# Mutations at the interface between a nanobody and a 3'-5' exonuclease

Target, a 3'-5' exonuclease from Eubacteriales: MLESLFQTYDSVIVLDTETTGVNCKSDEIIELGFLRLDRAGERTEEDYLIRLSPGRRLPPVITQLTGIREDELFQNGVEKDVAAEAFVRSLAGEKPLVCAYNAQFDLCFLFYFLHRLGCDGVLQKAQFLDIMAIYKDRRDYPHKLCNAVESYGVDGVNSHRAVDDVNAALEVLLAMERERGDIERYINLFGYNPKYGPPKPQIGSVRYEPQPYQRQKLLYE

Starting nanobody (VHH), numbered sequentially along the chain: QVQLVESGGGLVQAGGSLRLSCAASGFIFPFVDVHWYRQAPGKEREWVAAIEGIGGETHYADSVKGRFTISRDNAKNTVYLQMNSLKPEDTAVYYCNVEHGWKTTGRLSYWGQGTQVTVSS

Co-folded model of the target and the binder:
Amino acid sequence: MLESLFQTYDSVIVLDTETTGVNCKSDEIIELGFLRLDRAGERTEEDYLIRLSPGRRLPPVITQLTGIREDELFQNGVEKDVAAEAFVRSLAGEKPLVCAYNAQFDLCFLFYFLHRLGCDGVLQKAQFLDIMAIYKDRRDYPHKLCNAVESYGVDGVNSHRAVDDVNAALEVLLAMERERGDIERYINLFGYNPKYGPPKPQIGSVRYEPQPYQRQKLLYE
Amino acid sequence: QVQLVESGGGLVQAGGSLRLSCAASGFIFPFVDVHWYRQAPGKEREWVAAIEGIGGETHYADSVKGRFTISRDNAKNTVYLQMNSLKPEDTAVYYCNVEHGWKTTGRLSYWGQGTQVTVSS
């Protein structure tokens, strides 16, 4: 399982976030799901609903898009520092690899979430993998996680929690490793839609290359 | 509750045109991507076209490029598929699908019941 990655990395973390909107600087994370795999095959999963900042309301459209209700954030959500501490613990060891499906989105939210708590420095030791960048090189549009799940015929469980999408993303990554042994070449290499230009802000350790929907070359070529 | 209703299907001769509609209730349309899929008898469902909520970018399967045009009217919560130069192989049930507009993952995906398009030779 992910043998090529574990030759270099002590652990692989796959994460997904639900948010109040699109703007990683001004919107908030309301759910953080992640799993951690180590070289020995140990697997842990965590999923946190996260309380809104004081005075913040959950736009009703977010409930329609995510299924998360404002009242359950109040009743069942943890404080931001509780979720942050759990994530920081998941980065234990020397060389964590942090993965997500469309990782630019989740990592920008995660960075500002940790930054407001003064603990974004933990990300300095991590390297990053966008699972979607691999999938975009192998299949035509559309490129949602659900399309990748269907394309590889993997277990795409009903997505009730962010961690369910995390597990589905992992299954897609495993299928792509079996299909072609080049997934490690996407580490710290993210694609962007040239129509909109490279993302802002950028992750300093990540190289950004155009990944148009109709292309003949792999992102790393 | 979110509901999607497709309409505008029917019988048409090859070379003809139809306009499909997908009317949504329960959403603010600028926040969703809308896809059309189709399924011919005995075949797997195939993706046809999409229009993104953010930015309005459109996408088409190679088999329909240049013949089909997707558009949206956010004020009416409606997406249209203009189908021109129809061929017998376009015969299928056409489904509207709504997905989260800025997340590539997501918990909720909505499907309509479909509308039949039949293209006679």

All structures and binding outcomes described here were computed rather than measured.

## CDR3 and its neighbours in CDR1 and CDR2

Round 1 introduced G101N into CDR3 of the starting design, where the glycine only grazed target Lys144. The G101N variant was predicted to bind the target less well. The asparagine found no steady partner, and despite small gains elsewhere, binder Phe31 lost its contact with target Val61 and binder Thr104 its hydrogen bond to target Tyr101. A side chain here may have distorted the loop.

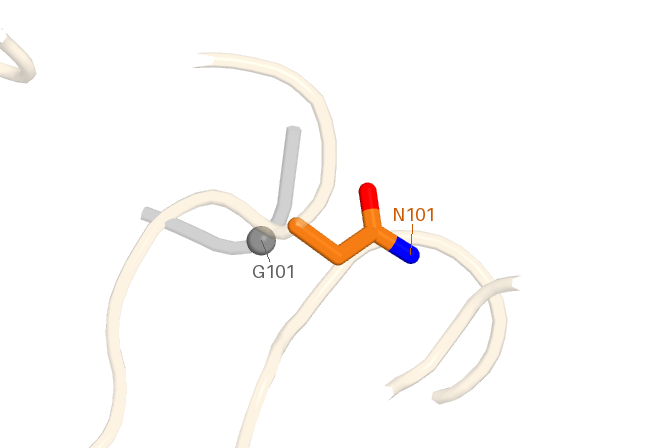
Close-up of G101N, with the old residue gray and the new one orange; target residues, blue in close-ups, are too distant to be drawn here. These views use one predicted model apiece and draw its polar contacts as dashes; only those that persist from model to model count as bonds in the text.

Round 2 tested R107I. This CDR3 arginine formed a salt bridge with target Glu31, hydrogen-bonded to the backbones of target Thr66 and His160, and lay against both residues and Ile68. Carrying R107I, the binder formed a far weaker predicted interaction than the running best. No reliable binding pose emerged, plausibly because isoleucine offers neither the charge nor the reach of arginine.

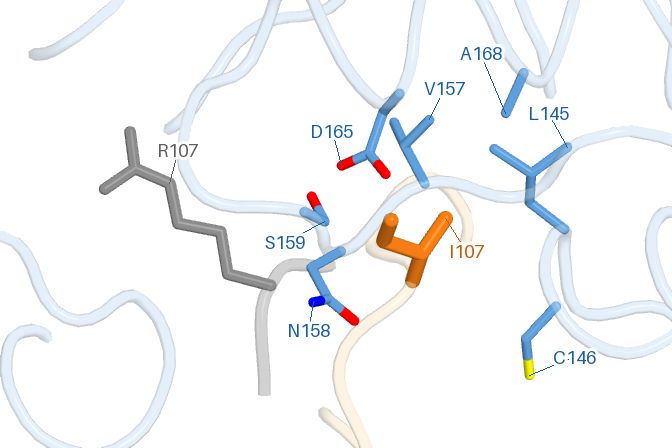
R107I laid onto the earlier design's pose, with target residues including Leu145, Ser159 and Asp165.

Round 3 combined D33E+K103N. Asp33 in CDR1 paired with target Lys144, while Lys103 in CDR3 formed salt bridges with target Asp16 and Asp106 and also contacted target Thr17, Phe105 and Lys144. With these mutations, predicted affinity decreased sharply, and the complex could not be modelled with confidence. Removing a positive charge from between two carboxylates was a likely cause, although neither mutation was tested alone.

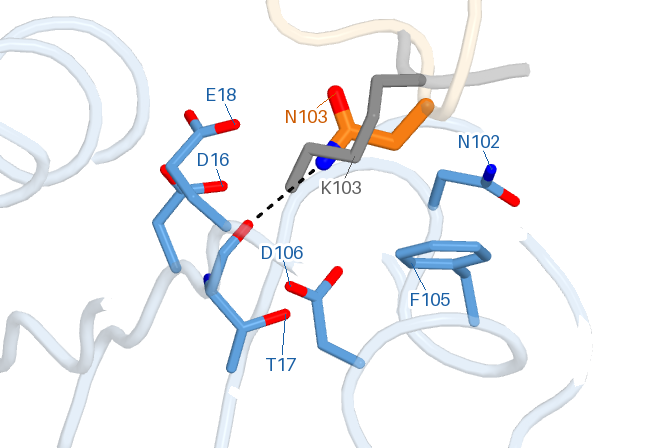
K103N with target Asp16, Thr17, Phe105 and Asp106.

Round 4 made A50L in CDR2, where the alanine rested against target Tyr141. The variant was predicted to bind far worse. It had no dependable pose to inspect, but leucine may have been too large for a site where binder Trp47 and His59 also met that tyrosine.

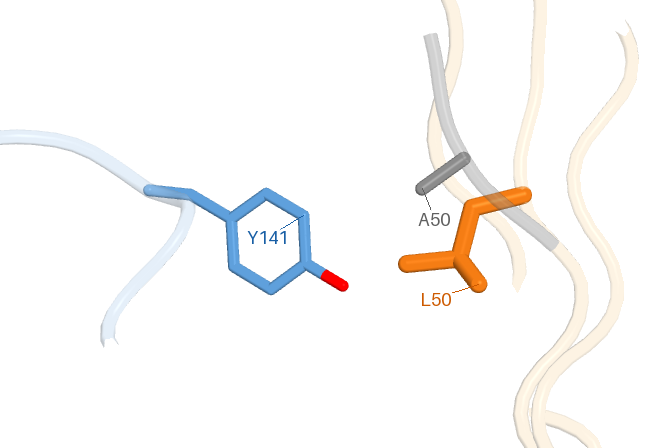
A50L beside target Tyr141.

Round 5 applied R107E to the arginine that paired with target Glu31. The modelled interaction was far weaker than that of the running best, and the nanobody could not be placed reliably. Since both a hydrophobic and an acidic replacement fared badly, the position appeared to favor a long, positively charged hydrogen-bond donor.

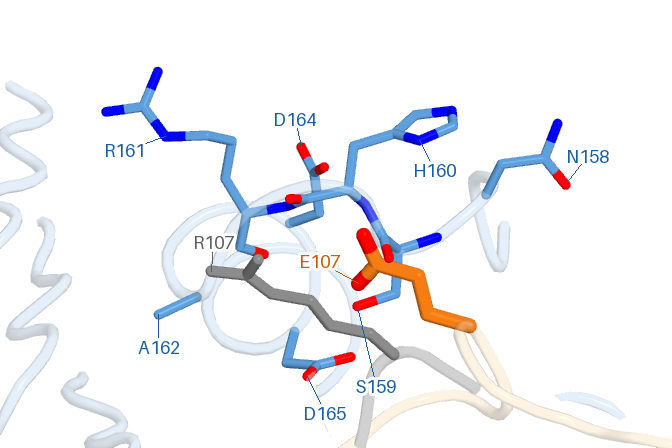
R107E laid onto the earlier design's pose, with target residues including His160, Asp164 and Asp165.

Round 6 introduced G106F at a CDR3 glycine whose backbone hydrogen-bonded to target Asp165. Predicted affinity fell steeply, and no trustworthy pose was obtained. With the main chain so close to the target, there was probably little room for an aromatic ring.

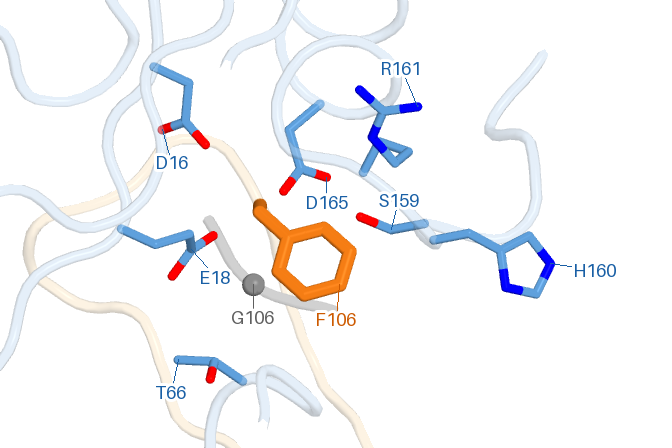
G106F laid onto the earlier design's pose, with target residues including Asp16, Glu18, His160 and Asp165.

Round 7 tested R107S+L108R, replacing the partner of target Glu31 and the adjacent leucine, which lay on target Leu65 and Thr66. The variant was predicted to bind far worse, leaving the starting design as the running best. Binder Ser107 only brushed target Leu65, whereas Arg108 contacted target Leu65, Thr66 and Gly67 and added a backbone hydrogen bond. An arginine one position along apparently could not stand in for the original, though either mutation may have contributed.

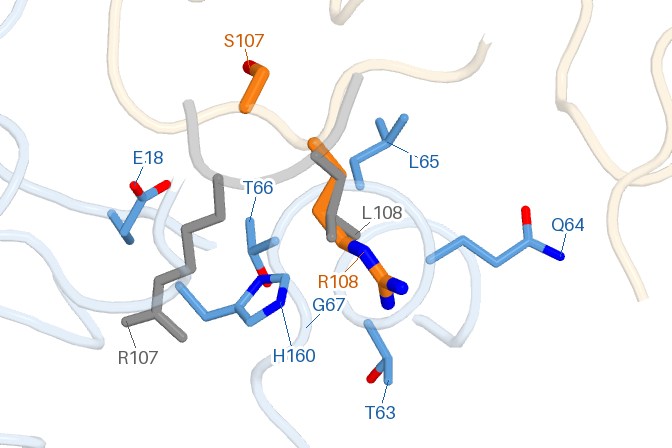
R107S+L108R with target Leu65, Thr66, Gly67 and His160.

## CDR1 and the centre of CDR3

Round 8 made F31S in CDR1, where the phenylalanine leaned on target Val61. Carrying F31S, the binder formed a stronger predicted interaction than the running best, and the mutation was carried forward. The serine made only glancing contact with target Val61 and Leu65. Binder Glu52 gained a hydrogen bond to target Tyr141, while binder Trp102 and Gly106 lost contacts with target Leu65 and Asp165, respectively. Removing the ring may have let neighbouring loops settle more favorably.

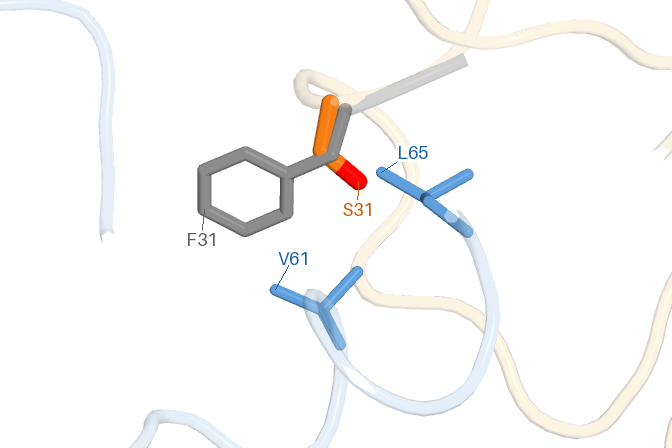
F31S with target Val61 and Leu65.

Round 9 added H59F+T105K to the F31S design. His59 in CDR2 lay against target Tyr141 and Tyr213; Thr105 in CDR3 hydrogen-bonded to target Asp16 and touched target Tyr101, Leu145 and Asp165. Predicted affinity decreased greatly. The phenylalanine kept both aromatic partners and the lysine formed salt bridges with target Asp16 and Asp106, but binder Trp102 lost its hydrogen bond to target Gly21. These contacts did not readily explain so large a drop. The new lysine may have crowded binder Lys103, which already engaged both carboxylates, but its effect was not isolated.

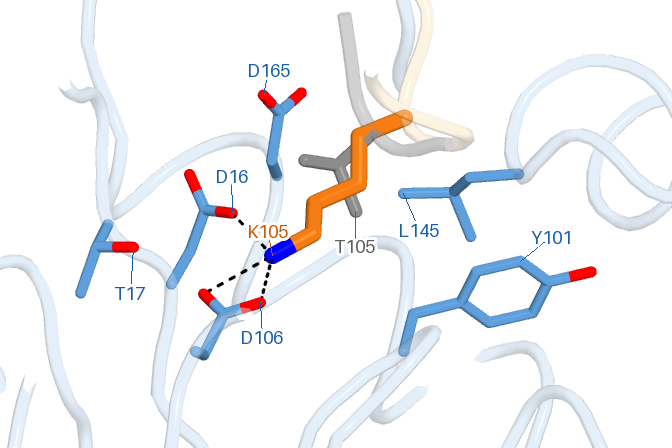
T105K with target Asp16, Tyr101, Asp106 and Leu145.

Round 10 tested W102L. This CDR3 tryptophan nestled against target Gly21, Val22, Ile62 and Phe105 and hydrogen-bonded to the Gly21 backbone. The variant was predicted to bind far worse. Of those partners, leucine retained only Val22, and although its backbone bonded to target Asn102, binder Tyr37, Glu52 and Lys103 lost hydrogen bonds. Leucine was probably too small to span the hydrophobic patch covered by the indole.

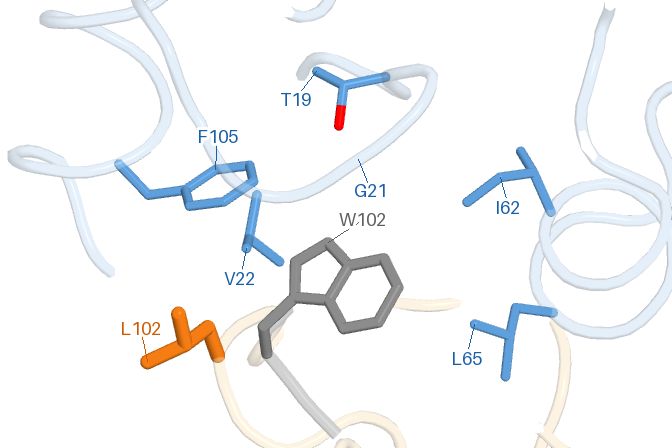
W102L with target Gly21, Val22, Ile62 and Phe105.

Round 11 made S31G, removing the serine side chain that skimmed target Val61 and Leu65. The computed interaction was weaker than that of the running best. Glycine made no lasting contact, and the bond from binder Glu52 to target Tyr141 disappeared. Serine may have suited this position by being less bulky than phenylalanine yet less flexible than glycine.

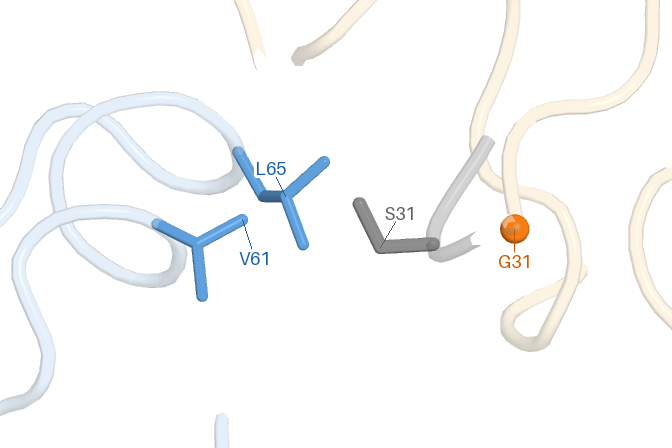
S31G with target Val61 and Leu65.

## Around target Lys144 and Gln64

Round 12 combined D33F+L108M, changing the salt-bridge partner of target Lys144 and the leucine on target Leu65 and Thr66. Predicted affinity dropped sharply. Methionine kept the leucine's contacts and also reached target Gln64, whereas phenylalanine scarcely met target Tyr141. Binder Glu99 took over the salt bridge, but binder Glu52, Trp102 and Lys103 each lost an interaction. Exchanging a paired charge for a bulky ring was a plausible cause, though the two effects could not be separated.

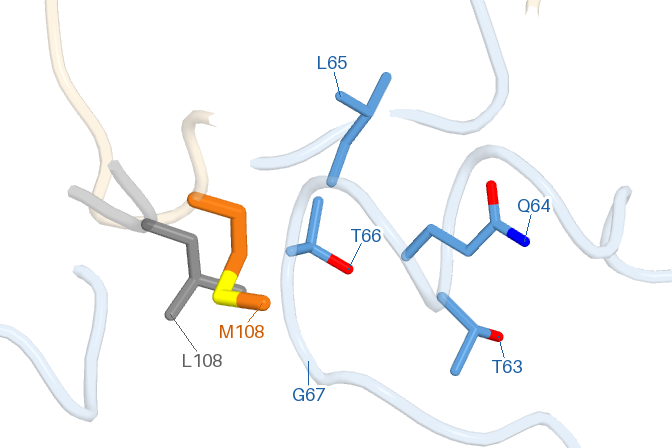
L108M with target Gln64, Leu65 and Thr66.

Round 13 tested E99A+T105S in CDR3. The glutamate lightly touched target Lys144 and Cys146, and the threonine hydrogen-bonded to target Asp16 amid Tyr101, Leu145 and Asp165. The variant was predicted to bind about equally and was not adopted. Alanine settled against target Lys144, and serine kept the Asp16 bond with somewhat less packing. A small hydroxyl-bearing residue thus seemed sufficient at binder position 105, unless the mutations offset each other.

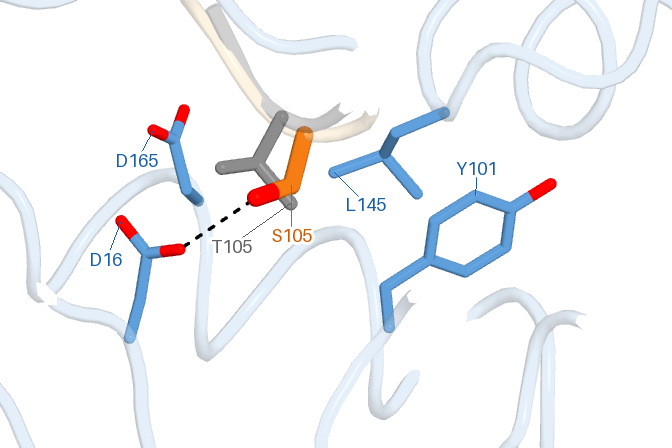
T105S with target Asp16, Tyr101, Leu145 and Asp165.

Round 14 introduced G26N in CDR1, where the glycine backbone hydrogen-bonded to target Gln64. Carrying G26N, the binder formed a predicted interaction that roughly matched that of the running best, which was retained. Asparagine made the same bond, consistent with a main-chain contact that depended little on the side chain.

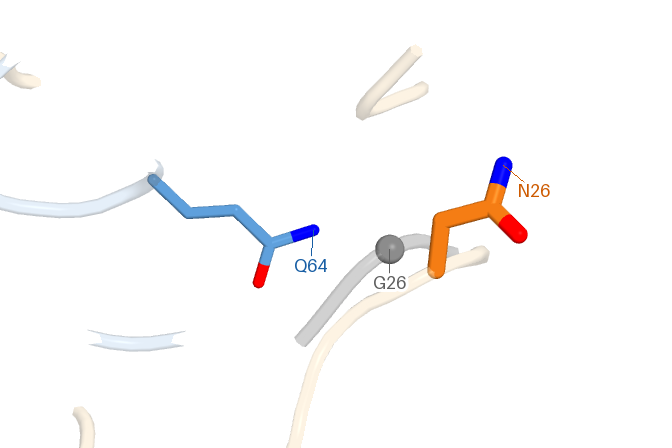
G26N beside target Gln64.

Round 15 made D33N, replacing the carboxylate paired with target Lys144 by a neutral amide of similar size. With this mutation, predicted affinity decreased. Asparagine held no stable contact, and binder Tyr37 and Glu52 lost their hydrogen bonds to target Asn147 and Tyr141. Binder Glu99 again paired with the lysine without making up the loss, suggesting that the negative charge mattered specifically at position 33.

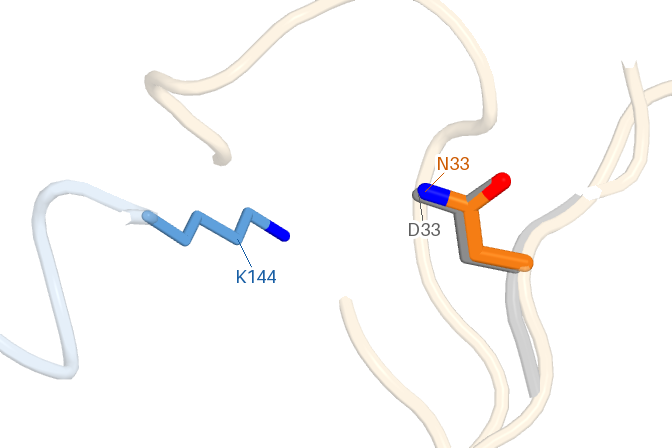
D33N beside target Lys144.

Round 16 combined E99R+T104A in CDR3. The glutamate made marginal contact with target Lys144 and Cys146. The threonine touched target Tyr101, Asn102 and Met132 and hydrogen-bonded to the backbones of target Tyr101 and Leu145. The variant was predicted to bind better and became the running best.

Arginine rested against target Cys146, while alanine kept the Leu145 bond and the packing on Tyr101 and Asn102. Binder Trp102 regained target Leu65 but lost its bond to Gly21, and binder Gly106 regained target Asp165. Binder Leu108 and Tyr110 lost contacts with target Thr66 and Gln64, respectively. The loop may have reseated itself, but these mixed changes gave no clear explanation, and neither mutation could be credited alone.

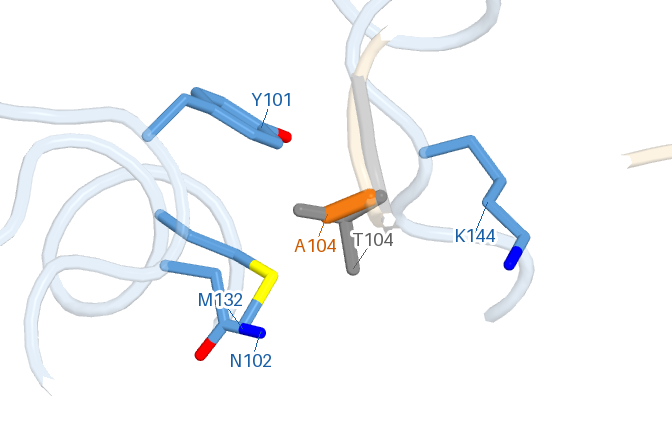
T104A with target Tyr101, Asn102, Met132 and Lys144.

Round 17 introduced G101F at the CDR3 glycine that lay just within reach of target Lys144. The modelled interaction was far weaker than that of the running best, with no reliable pose. Together with G101N, this suggested that the loop needed the small size or backbone freedom of glycine here.

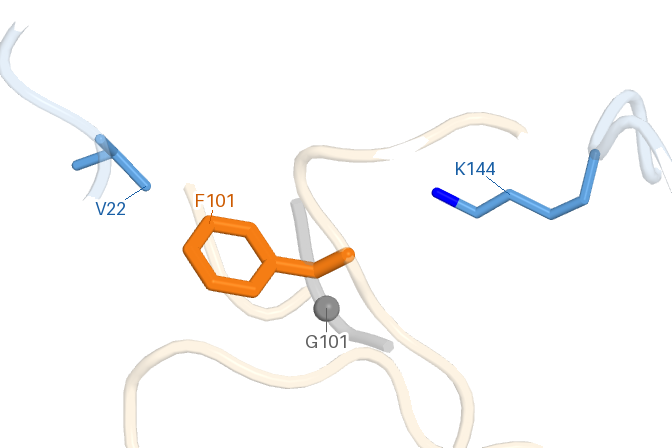
G101F with target Val22 and Lys144.

## The interface as a whole

The best design carried F31S+E99R+T104A. It was predicted to bind far better than the starting nanobody, and its interface was modelled with confidence.

Final sequence: QVQLVESGGGLVQAGGSLRLSCAASGFIFPSVDVHWYRQAPGKEREWVAAIEGIGGETHYADSVKGRFTISRDNAKNTVYLQMNSLKPEDTAVYYCNVRHGWKATGRLSYWGQGTQVTVSS

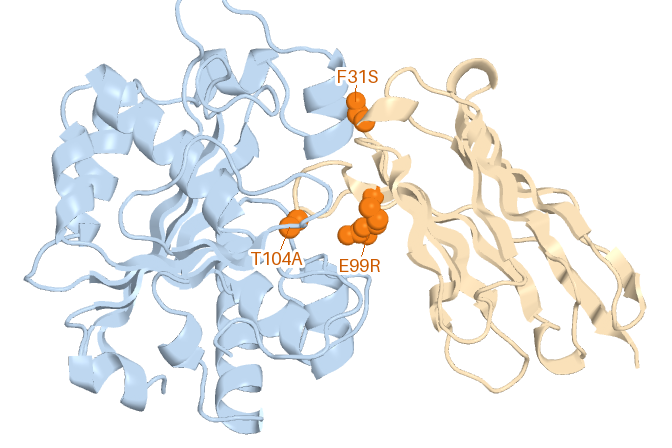
The whole final complex, with the target pale blue, the binder pale orange and the side chains that differ from the start shown as orange spheres.

The predictions favored an interface built around CDR3. Binder position 102 called for a large aromatic side chain over the target's hydrophobic patch of Val22, Ile62, Leu65 and Phe105. Binder Lys103 supplied a positive charge between target Asp16 and Asp106, and position 105 suited a small hydroxyl-bearing residue, although both positions were varied only in paired mutations. Arginine was preferred at 107 over every replacement tried. In the final model it contacted target Ser159 rather than Glu31, so its exact partner remained uncertain.

Outside CDR3, the models favored aspartate at binder position 33 opposite target Lys144, alanine at 50 against target Tyr141, and serine at 31. Within CDR3, Arg99 and Ala104 were favored as a pair. The changes to avoid, by these predictions, were added bulk at binder Ala50, Gly101 or Gly106, a smaller side chain at Trp102, and loss of charge at Asp33, Arg107 and probably Lys103. New salt bridges did not by themselves ensure better predicted binding, and both improvements included a change to a smaller side chain while leaving the main aromatic and charged residues in place.